# Fitting a minibinder to an MmcQ/YjbR family protein

Exposed aromatic rings and charged side chains ask different things of a binder. Rings offer greasy surface to cover, while charges need polar partners to replace the water they lose. Both lie close together at this site on a predicted DNA-binding protein of the MmcQ/YjbR family from Xanthomonadales.

Target sequence, possibly a single domain: MAKKASQRDLDSWLGRLPGVSTDVKWGADLCYLVRDKMFCVYCLEGEGKGSLSFKAGEDRFLELTDRPGFVPAPYLARAHWVKLDDTSVLPREELQALLRQAYDLIVAKLPKKVQKELAAG

Starting 64-residue minibinder: MSEEKEKLLDEAFEVVDQYADPDSDEAVFAYYSAYKFAKGMTPEELKAYLEKFVEDFKEYIEKQ

Backbone model:
């Protein structure tokens, strides 16, 4: 099994992406956003501490939820979000790629002008 | 989450699905917020909250 992803790991991987911001919502959920749109949520405290929910997208949702360790995110399956209760079930490189994919799905839906602004840095 | 609260959430979200793309940011925020608030409520409190939640969501979408 791989090493569990920490908040520090997520900040390192996602904080460098153009336009990413963070906000703690609902008391203990660390949200990663681009242009105020969530793509990844990390549970900071409580029963689900360390779990990670993120946008899988329509194309990959069924594939991912068929894999051990993935479940449809509670009440967000209709939006094609998945949840990993334990991030150590994936190689860290694969997890990073999935989180980059979640970011890219949001960016692809932004106005073209905004996409160009993000690409310029 | 109790079965009673899960049923209330499912019913409310089926209504939200009629007014917005479930993959939209508005819908995702609405689902996640209602789910998180439900954890701290009795079923009676949640029912009242969701009735208002659904009406507020419909009103918001109609103004877009």
């Amino acid at each position: 099994m791989a090493k569990k992803a920490s908040q520090r790991d997520l900040d390192s991987w996602l904080g460098r992406l153009p336009g990413v911001s963070t906000d703690v919502k609902w008391g203990a959920d660390l949200c990663y956003l681009v242009r105020d749109k969530m793509f990844c949520v990390y549970c900071l405290e409580g029963e689900g501490k360390g779990s990670l929910s993120f946008k899988a997208g329509e194309d990959r949702f069924l594939e991912l939820t068929d894999r051990p360790g993935f479940v449809p995110a509670p009440y967000l399956a209709r939006a094609h979000w998945v949840k990993l209760d334990d991030t150590s079930v994936l190689p860290r490189e694969e997890l990073q790629a999935l989180l980059r994919q979640a970011y890219d799905l949001i960016v692809a839906k932004l106005p073209k002008k905004v996409q160009k602004e993000l690409a310029a840095g | 989450m109790s079965e009673e609260k899960e049923k209330l959430l499912d019913e409310a979200f089926e209504v939200v699905d009629q007014y917005a793309d479930p993959d939209s940011d508005e819908a995702v925020f609405a689902y996640y917020s209602a789910y998180k608030f439900a954890k701290g409520m009795t079923p009676e409190e949640l029912k009242a909250y969701l009735e208002k939640f659904v009406e507020d969501f419909k009103e918001y979408i109609e103004k877009q």

The binder's first helix faces the target's Y75 and R78, while its second lies across W26, L76 and W81. Each round applies one or more swaps to the reference, the best design so far. All structures and outcomes here are computed, and none is measured in an assay.

## Round 1: D10E/F29W/F37M

Versus the starting design, D10E/F29W/F37M is predicted to bind about equally well. The longer E10 reaches a salt bridge with the target's R78, but W29 and M37 lose the steady contacts that both phenylalanines had with the target's W26. Gains and losses may cancel, and the starting design remains the reference.

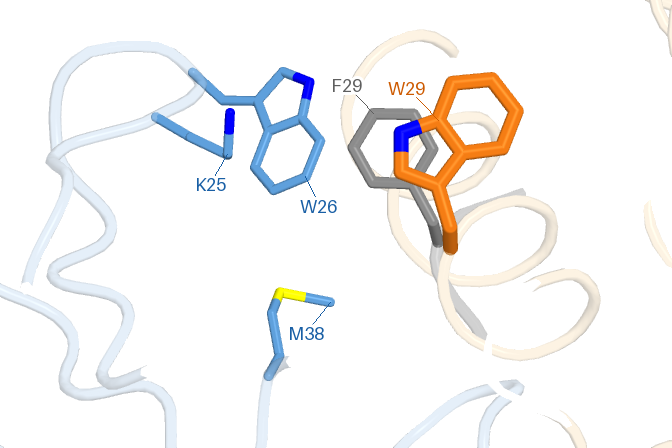
F29W near the target's K25, W26 and M38, with the old side chain gray, the new one orange and target residues blue. Here and below, any dashes link polar atoms that lie close in one sampled model; the description keeps to bonds found in a majority of the models.

## Round 2: F13L/E14D/F29W

Applied to this binder, F13L/E14D/F29W is predicted to benefit binding. In helix 1, position 13 trades the target's Y75 for R78, and D14 forms a salt bridge with R78 where E14 had no steady partner. The binder's D10 also engages that arginine. In helix 2, W29 keeps the phenylalanine's contacts with the target's K25 and W26 and adds M38.

Since W29 had no steady contact in round 1, its fit seems to depend on the accompanying swaps. All three carry forward into the new reference.

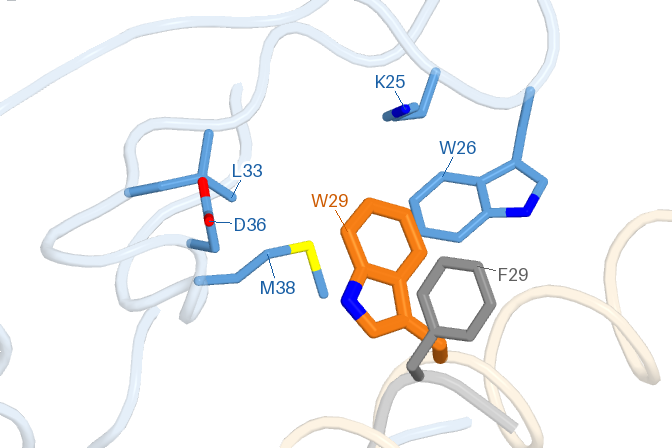
F29W with the target's K25, W26, L33, D36 and M38.

## Round 3: P22A

If the binder undergoes P22A, the complex is expected to form about as readily. Proline and alanine at this loop position both only graze the target's R78 and A79, so there is probably little to gain or lose. P22 stays.

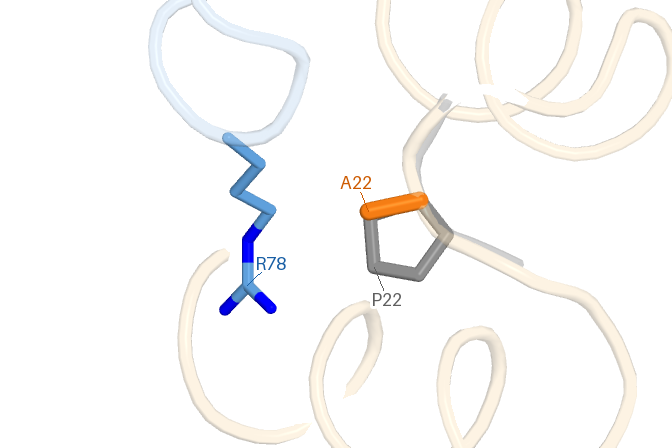
P22A beside the target's R78.

## Round 4: D17S/P22G/Y32F

Against the reference, D17S/P22G/Y32F is predicted to bind far worse, and the variant cannot be placed reliably on the target. The swaps remove D17's charge, which pairs with the target's R78, and Y32's hydroxyl, which hydrogen-bonds to the target's D29. Glycine may also loosen the loop. Any of these could matter, and none is kept.

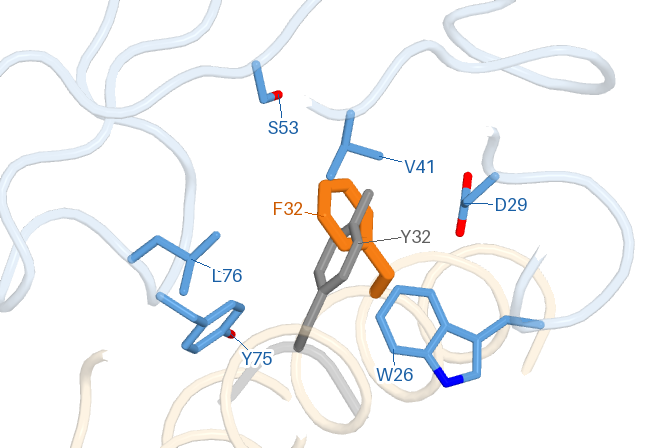
Y32F among the target's W26, D29, V41, S53, Y75 and L76.

## Round 5: D14K

D14K is predicted to be detrimental to binding. The aspartate's salt bridge with the target's R78 disappears, and lysine finds no steady partner. The binder's D10 lets go of R78 too. A positive charge beside that arginine plausibly disturbs the surrounding polar network, so D14 stays.

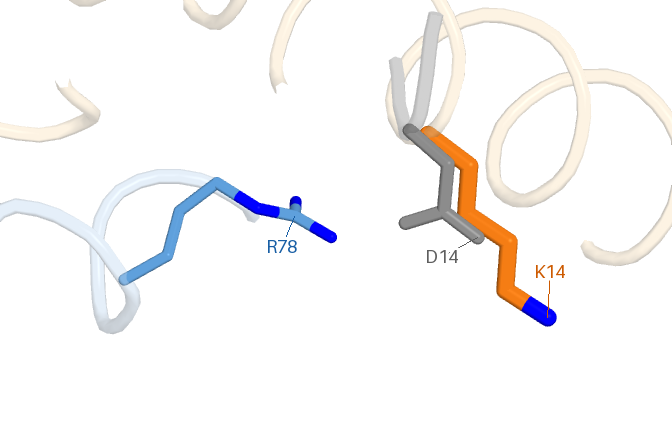
D14K next to the target's R78.

## Round 6: E6D/D10E/K36Q

With E6D/D10E/K36Q, the complex is expected to form far more readily. D6 hydrogen-bonds to the target's Y75, where E6 had no lasting contact. E10 keeps the aspartate's bonds to R78 and also rests against Y75, as the binder's L9 and L13 now do. In helix 2, Q36 stays against the target's W26 and replaces the lysine's salt bridge to D29 with a hydrogen bond.

Helix 1 closing around Y75 is a plausible explanation, though no single swap can take the credit. This variant becomes the reference.

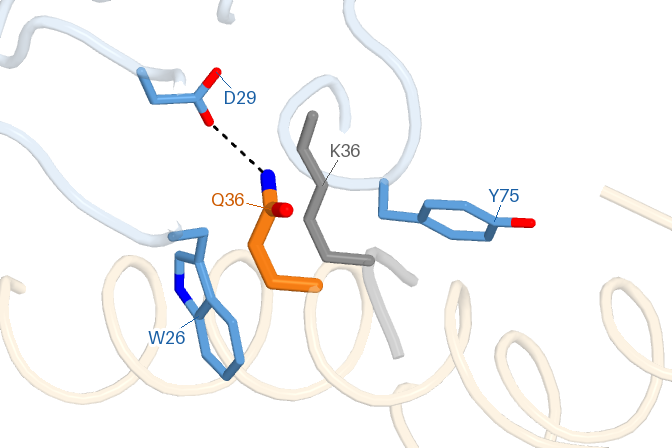
K36Q with the target's W26, D29 and Y75.

## Round 7: E10H

Versus the reference, E10H is predicted to bind far better. Histidine keeps the contact with the target's Y75 and the backbone hydrogen bond with R78, while another hydrogen bond replaces the salt bridge. The binder's Y31 also comes to rest against Y75.

A salt bridge is therefore not always the preferred option. With the binder's D14 and D17 already pairing with R78, a polar ring that also suits the neighboring tyrosine may be worth more than another acid. H10 carries forward.

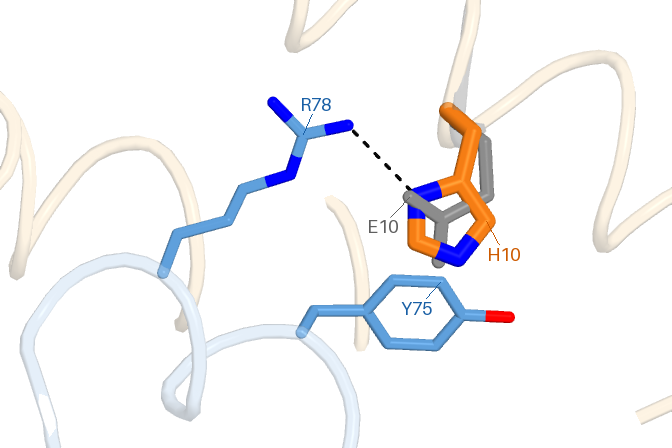
E10H alongside the target's Y75 and R78.

## Round 8: H10E/Q36K/F37M

Applied to this binder, H10E/Q36K/F37M is predicted to weaken binding. E10 and K36 restore salt bridges to the target's R78 and D29, but the binder's Y31 loses Y75, and M37 only brushes the W26 ring that phenylalanine covered. Round 7 suggests that giving up histidine explains at least part of the decline. The reference holds.

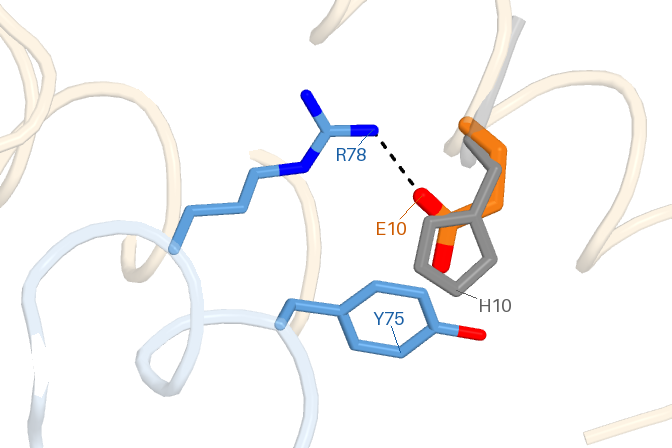
H10E alongside the target's Y75 and R78.

## Round 9: H10P/Y35L/F37N

If the binder undergoes H10P/Y35L/F37N, the complex is expected to form far less readily, and no dependable binding arrangement emerges. Three aromatic rings go at once: H10 from the target's Y75 and R78, Y35 from P74 and Y75, and F37 from W26. Proline may also kink helix 1. These effects cannot be separated, and the swaps are dropped.

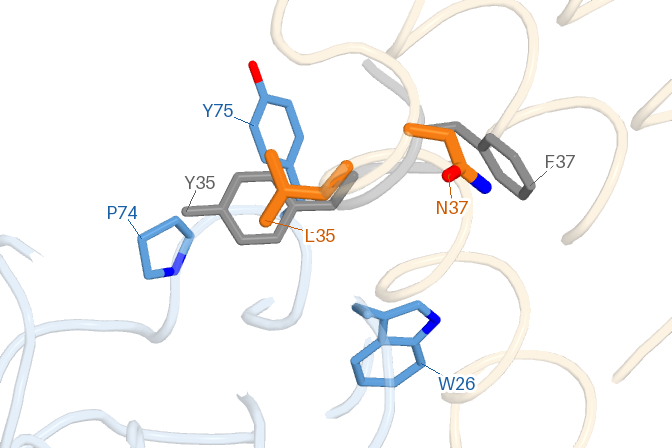
Y35L and F37N near the target's W26, P74 and Y75.

## Round 10: Y32W

Compared with the reference, Y32W is predicted to bind far worse. Tyrosine at this helix 2 position nestles against the target's K25, W26, M38 and L76 and hydrogen-bonds to D29. Tryptophan still touches W26, M38 and D29, but loses the hydrogen bond, K25 and L76. The binder's H10 also loses its backbone hydrogen bond with R78, hinting that the bulkier ring shifts the wider interface. Y32 stays.

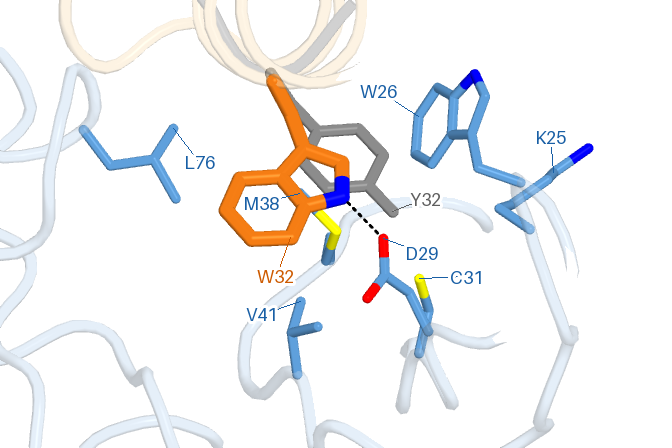
Y32W among the target's K25, W26, D29, C31, M38, V41 and L76.

## Round 11: Y32L

Y32L is predicted to be highly detrimental to binding. Leucine preserves the hydrophobic contacts with the target's W26, M38 and L76, but loses K25 and cannot hydrogen-bond to D29. The binder's H10 loses its hydrogen bonds with R78 as well. Taken with round 10, this suggests that a greasy side chain is not enough and that tyrosine's shape and hydroxyl suit the site. The reference is unchanged.

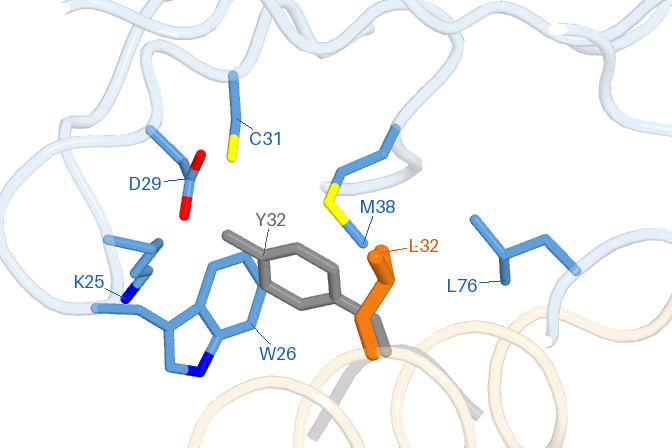
Y32L among the target's K25, W26, D29, C31, M38 and L76.

## Round 12: L9M/Y31N/Y32L

With L9M/Y31N/Y32L, the complex is expected to form far less readily, and the binder's placement becomes uncertain. M9 alters a contact with the target's Y75, and N31 removes a ring spanning Y75, L76, R78 and A79. Since Y32L alone already brings a large predicted loss, little can be learned about the other two swaps. None is retained.

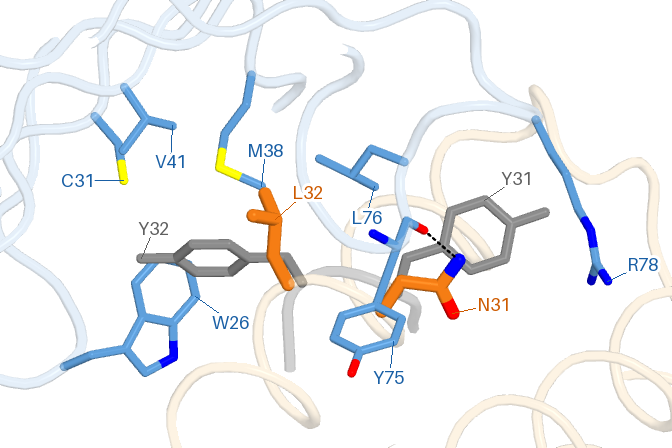
Y32L and Y31N with the target's W26, C31, M38, V41, Y75, L76 and R78.

## Round 13: D14Y/S33M/F37V

Versus the reference, D14Y/S33M/F37V is predicted to bind far worse, with no trustworthy model of the complex. Y14 gives up the charge paired with the target's R78. Beside the target's W26, M33 adds bulk where serine hardly made contact, and V37 removes a ring. Losing the acid may contribute, as round 5 suggests, but it is not isolated here. The reference stands.

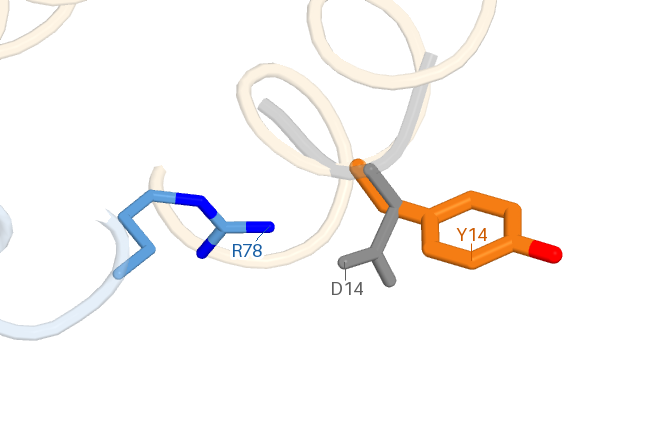
D14Y next to the target's R78.

## Round 14: L13E/D14S/D23N

Applied to this binder, L13E/D14S/D23N is predicted to harm binding greatly, leaving its position on the target unresolved. E13 puts a charge where leucine lay against the target's Y75 and R78, and S14 forfeits a salt bridge. In the loop, D23 touches the target's A79 and hydrogen-bonds to H80, but sits near the like-charged E58. Asparagine should ease that repulsion, yet any benefit is hidden in this combination, which is discarded.

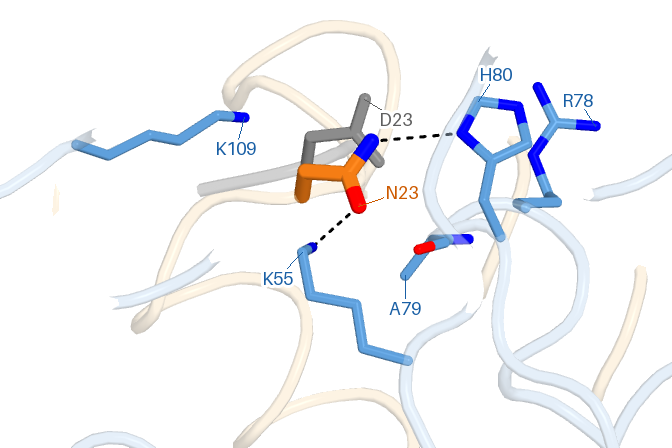
D23N near the target's K55, R78, A79, H80 and K109.

## Round 15: L13F/D23G/V28E

If the binder undergoes L13F/D23G/V28E, the complex is expected to form far less readily, and no convincing fit is found. F13 restores the starting residue in changed surroundings, G23 removes the loop side chain that reaches toward the target's H80, and E28 brings a charge to valine's hydrophobic contact with W81. Burying that charge could be costly, though the cause remains open. The reference is kept.

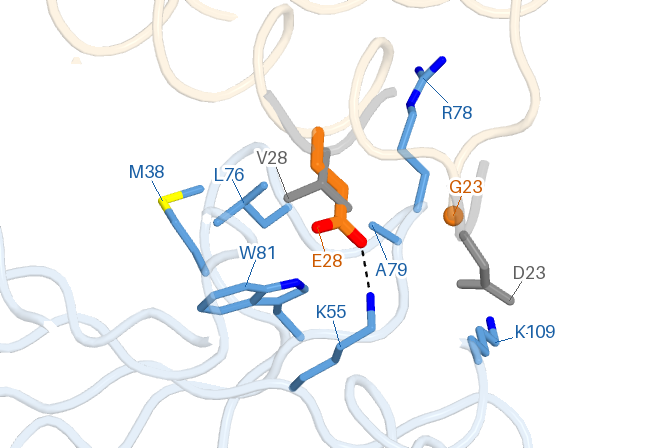
V28E and D23G with the target's M38, K55, L76, R78, A79, W81 and K109.

## Round 16: D17H/D23T/Y35Q

Against the reference, D17H/D23T/Y35Q is predicted to bind far worse, and its orientation on the target is uncertain. H17 gives up an acid paired with the target's R78, T23 changes the loop's contact with A79 and H80, and Q35 removes the ring against P74 and Y75. The loss cannot be assigned to one swap, and none carries forward.

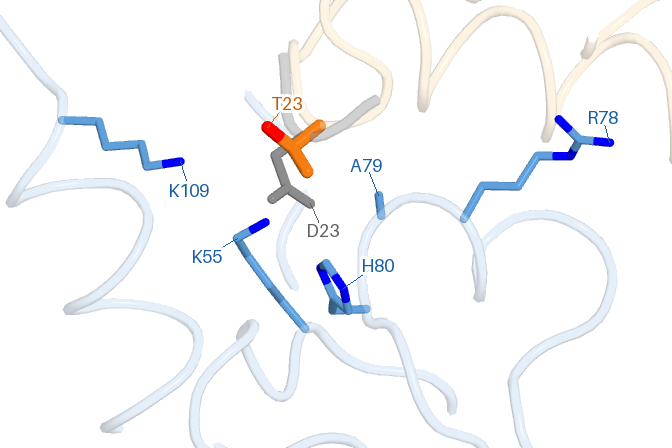
D23T, with the variant laid onto the earlier design's pose, near the target's K55, R78, A79, H80 and K109.

## The resulting design

The best design overall is the one from round 7, which differs from the start by E6D/D10H/F13L/E14D/F29W/K36Q. It is predicted to bind far better than the starting design, with a confidently modelled interface.

Final sequence: MSEEKDKLLHEALDVVDQYADPDSDEAVWAYYSAYQFAKGMTPEELKAYLEKFVEDFKEYIEKQ

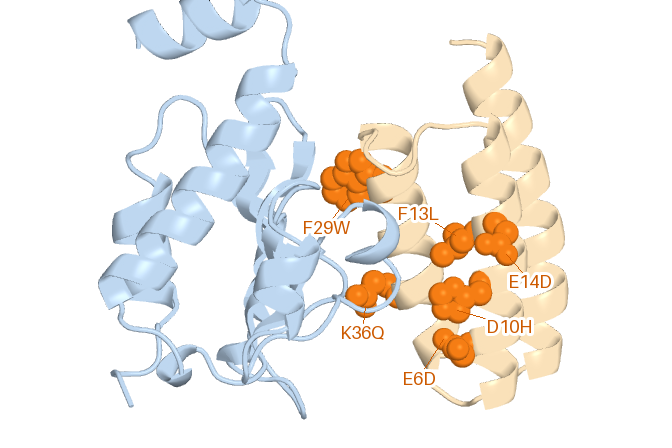
The whole final complex, with the target pale blue, the binder pale orange and side chains that differ from the start as orange spheres.

## What this target wants

Around the target's Y75 and R78, the predictions favor a mix of rings, hydrophobic residues and acids. The binder's D6 hydrogen-bonds to Y75, while L9, L13, Y31 and Y35 surround it. D14 and D17 pair with R78, and H10 spans both target residues. Single swaps favor histidine over glutamate at position 10 and aspartate over lysine at 14.

Around the target's W26 and D29, the predictions strongly favor tyrosine at binder position 32, probably because it combines close packing with a hydrogen bond. Q36 contacts both target residues, F37 covers W26, and W29 lies against nearby K25, L33 and M38. Elsewhere, the binder's V28 meets the target's W81, D25 pairs with K37, and D23 hydrogen-bonds to H80. These supporting choices are less certain, since none is tested alone.

The predictions argue against a positive charge at position 14, against tryptophan or leucine at 32, and against changing several established contacts at once. They do not reward salt bridges for their own sake: beside Y75 and R78, they prefer a side chain whose shape and polarity appear to suit both neighbors.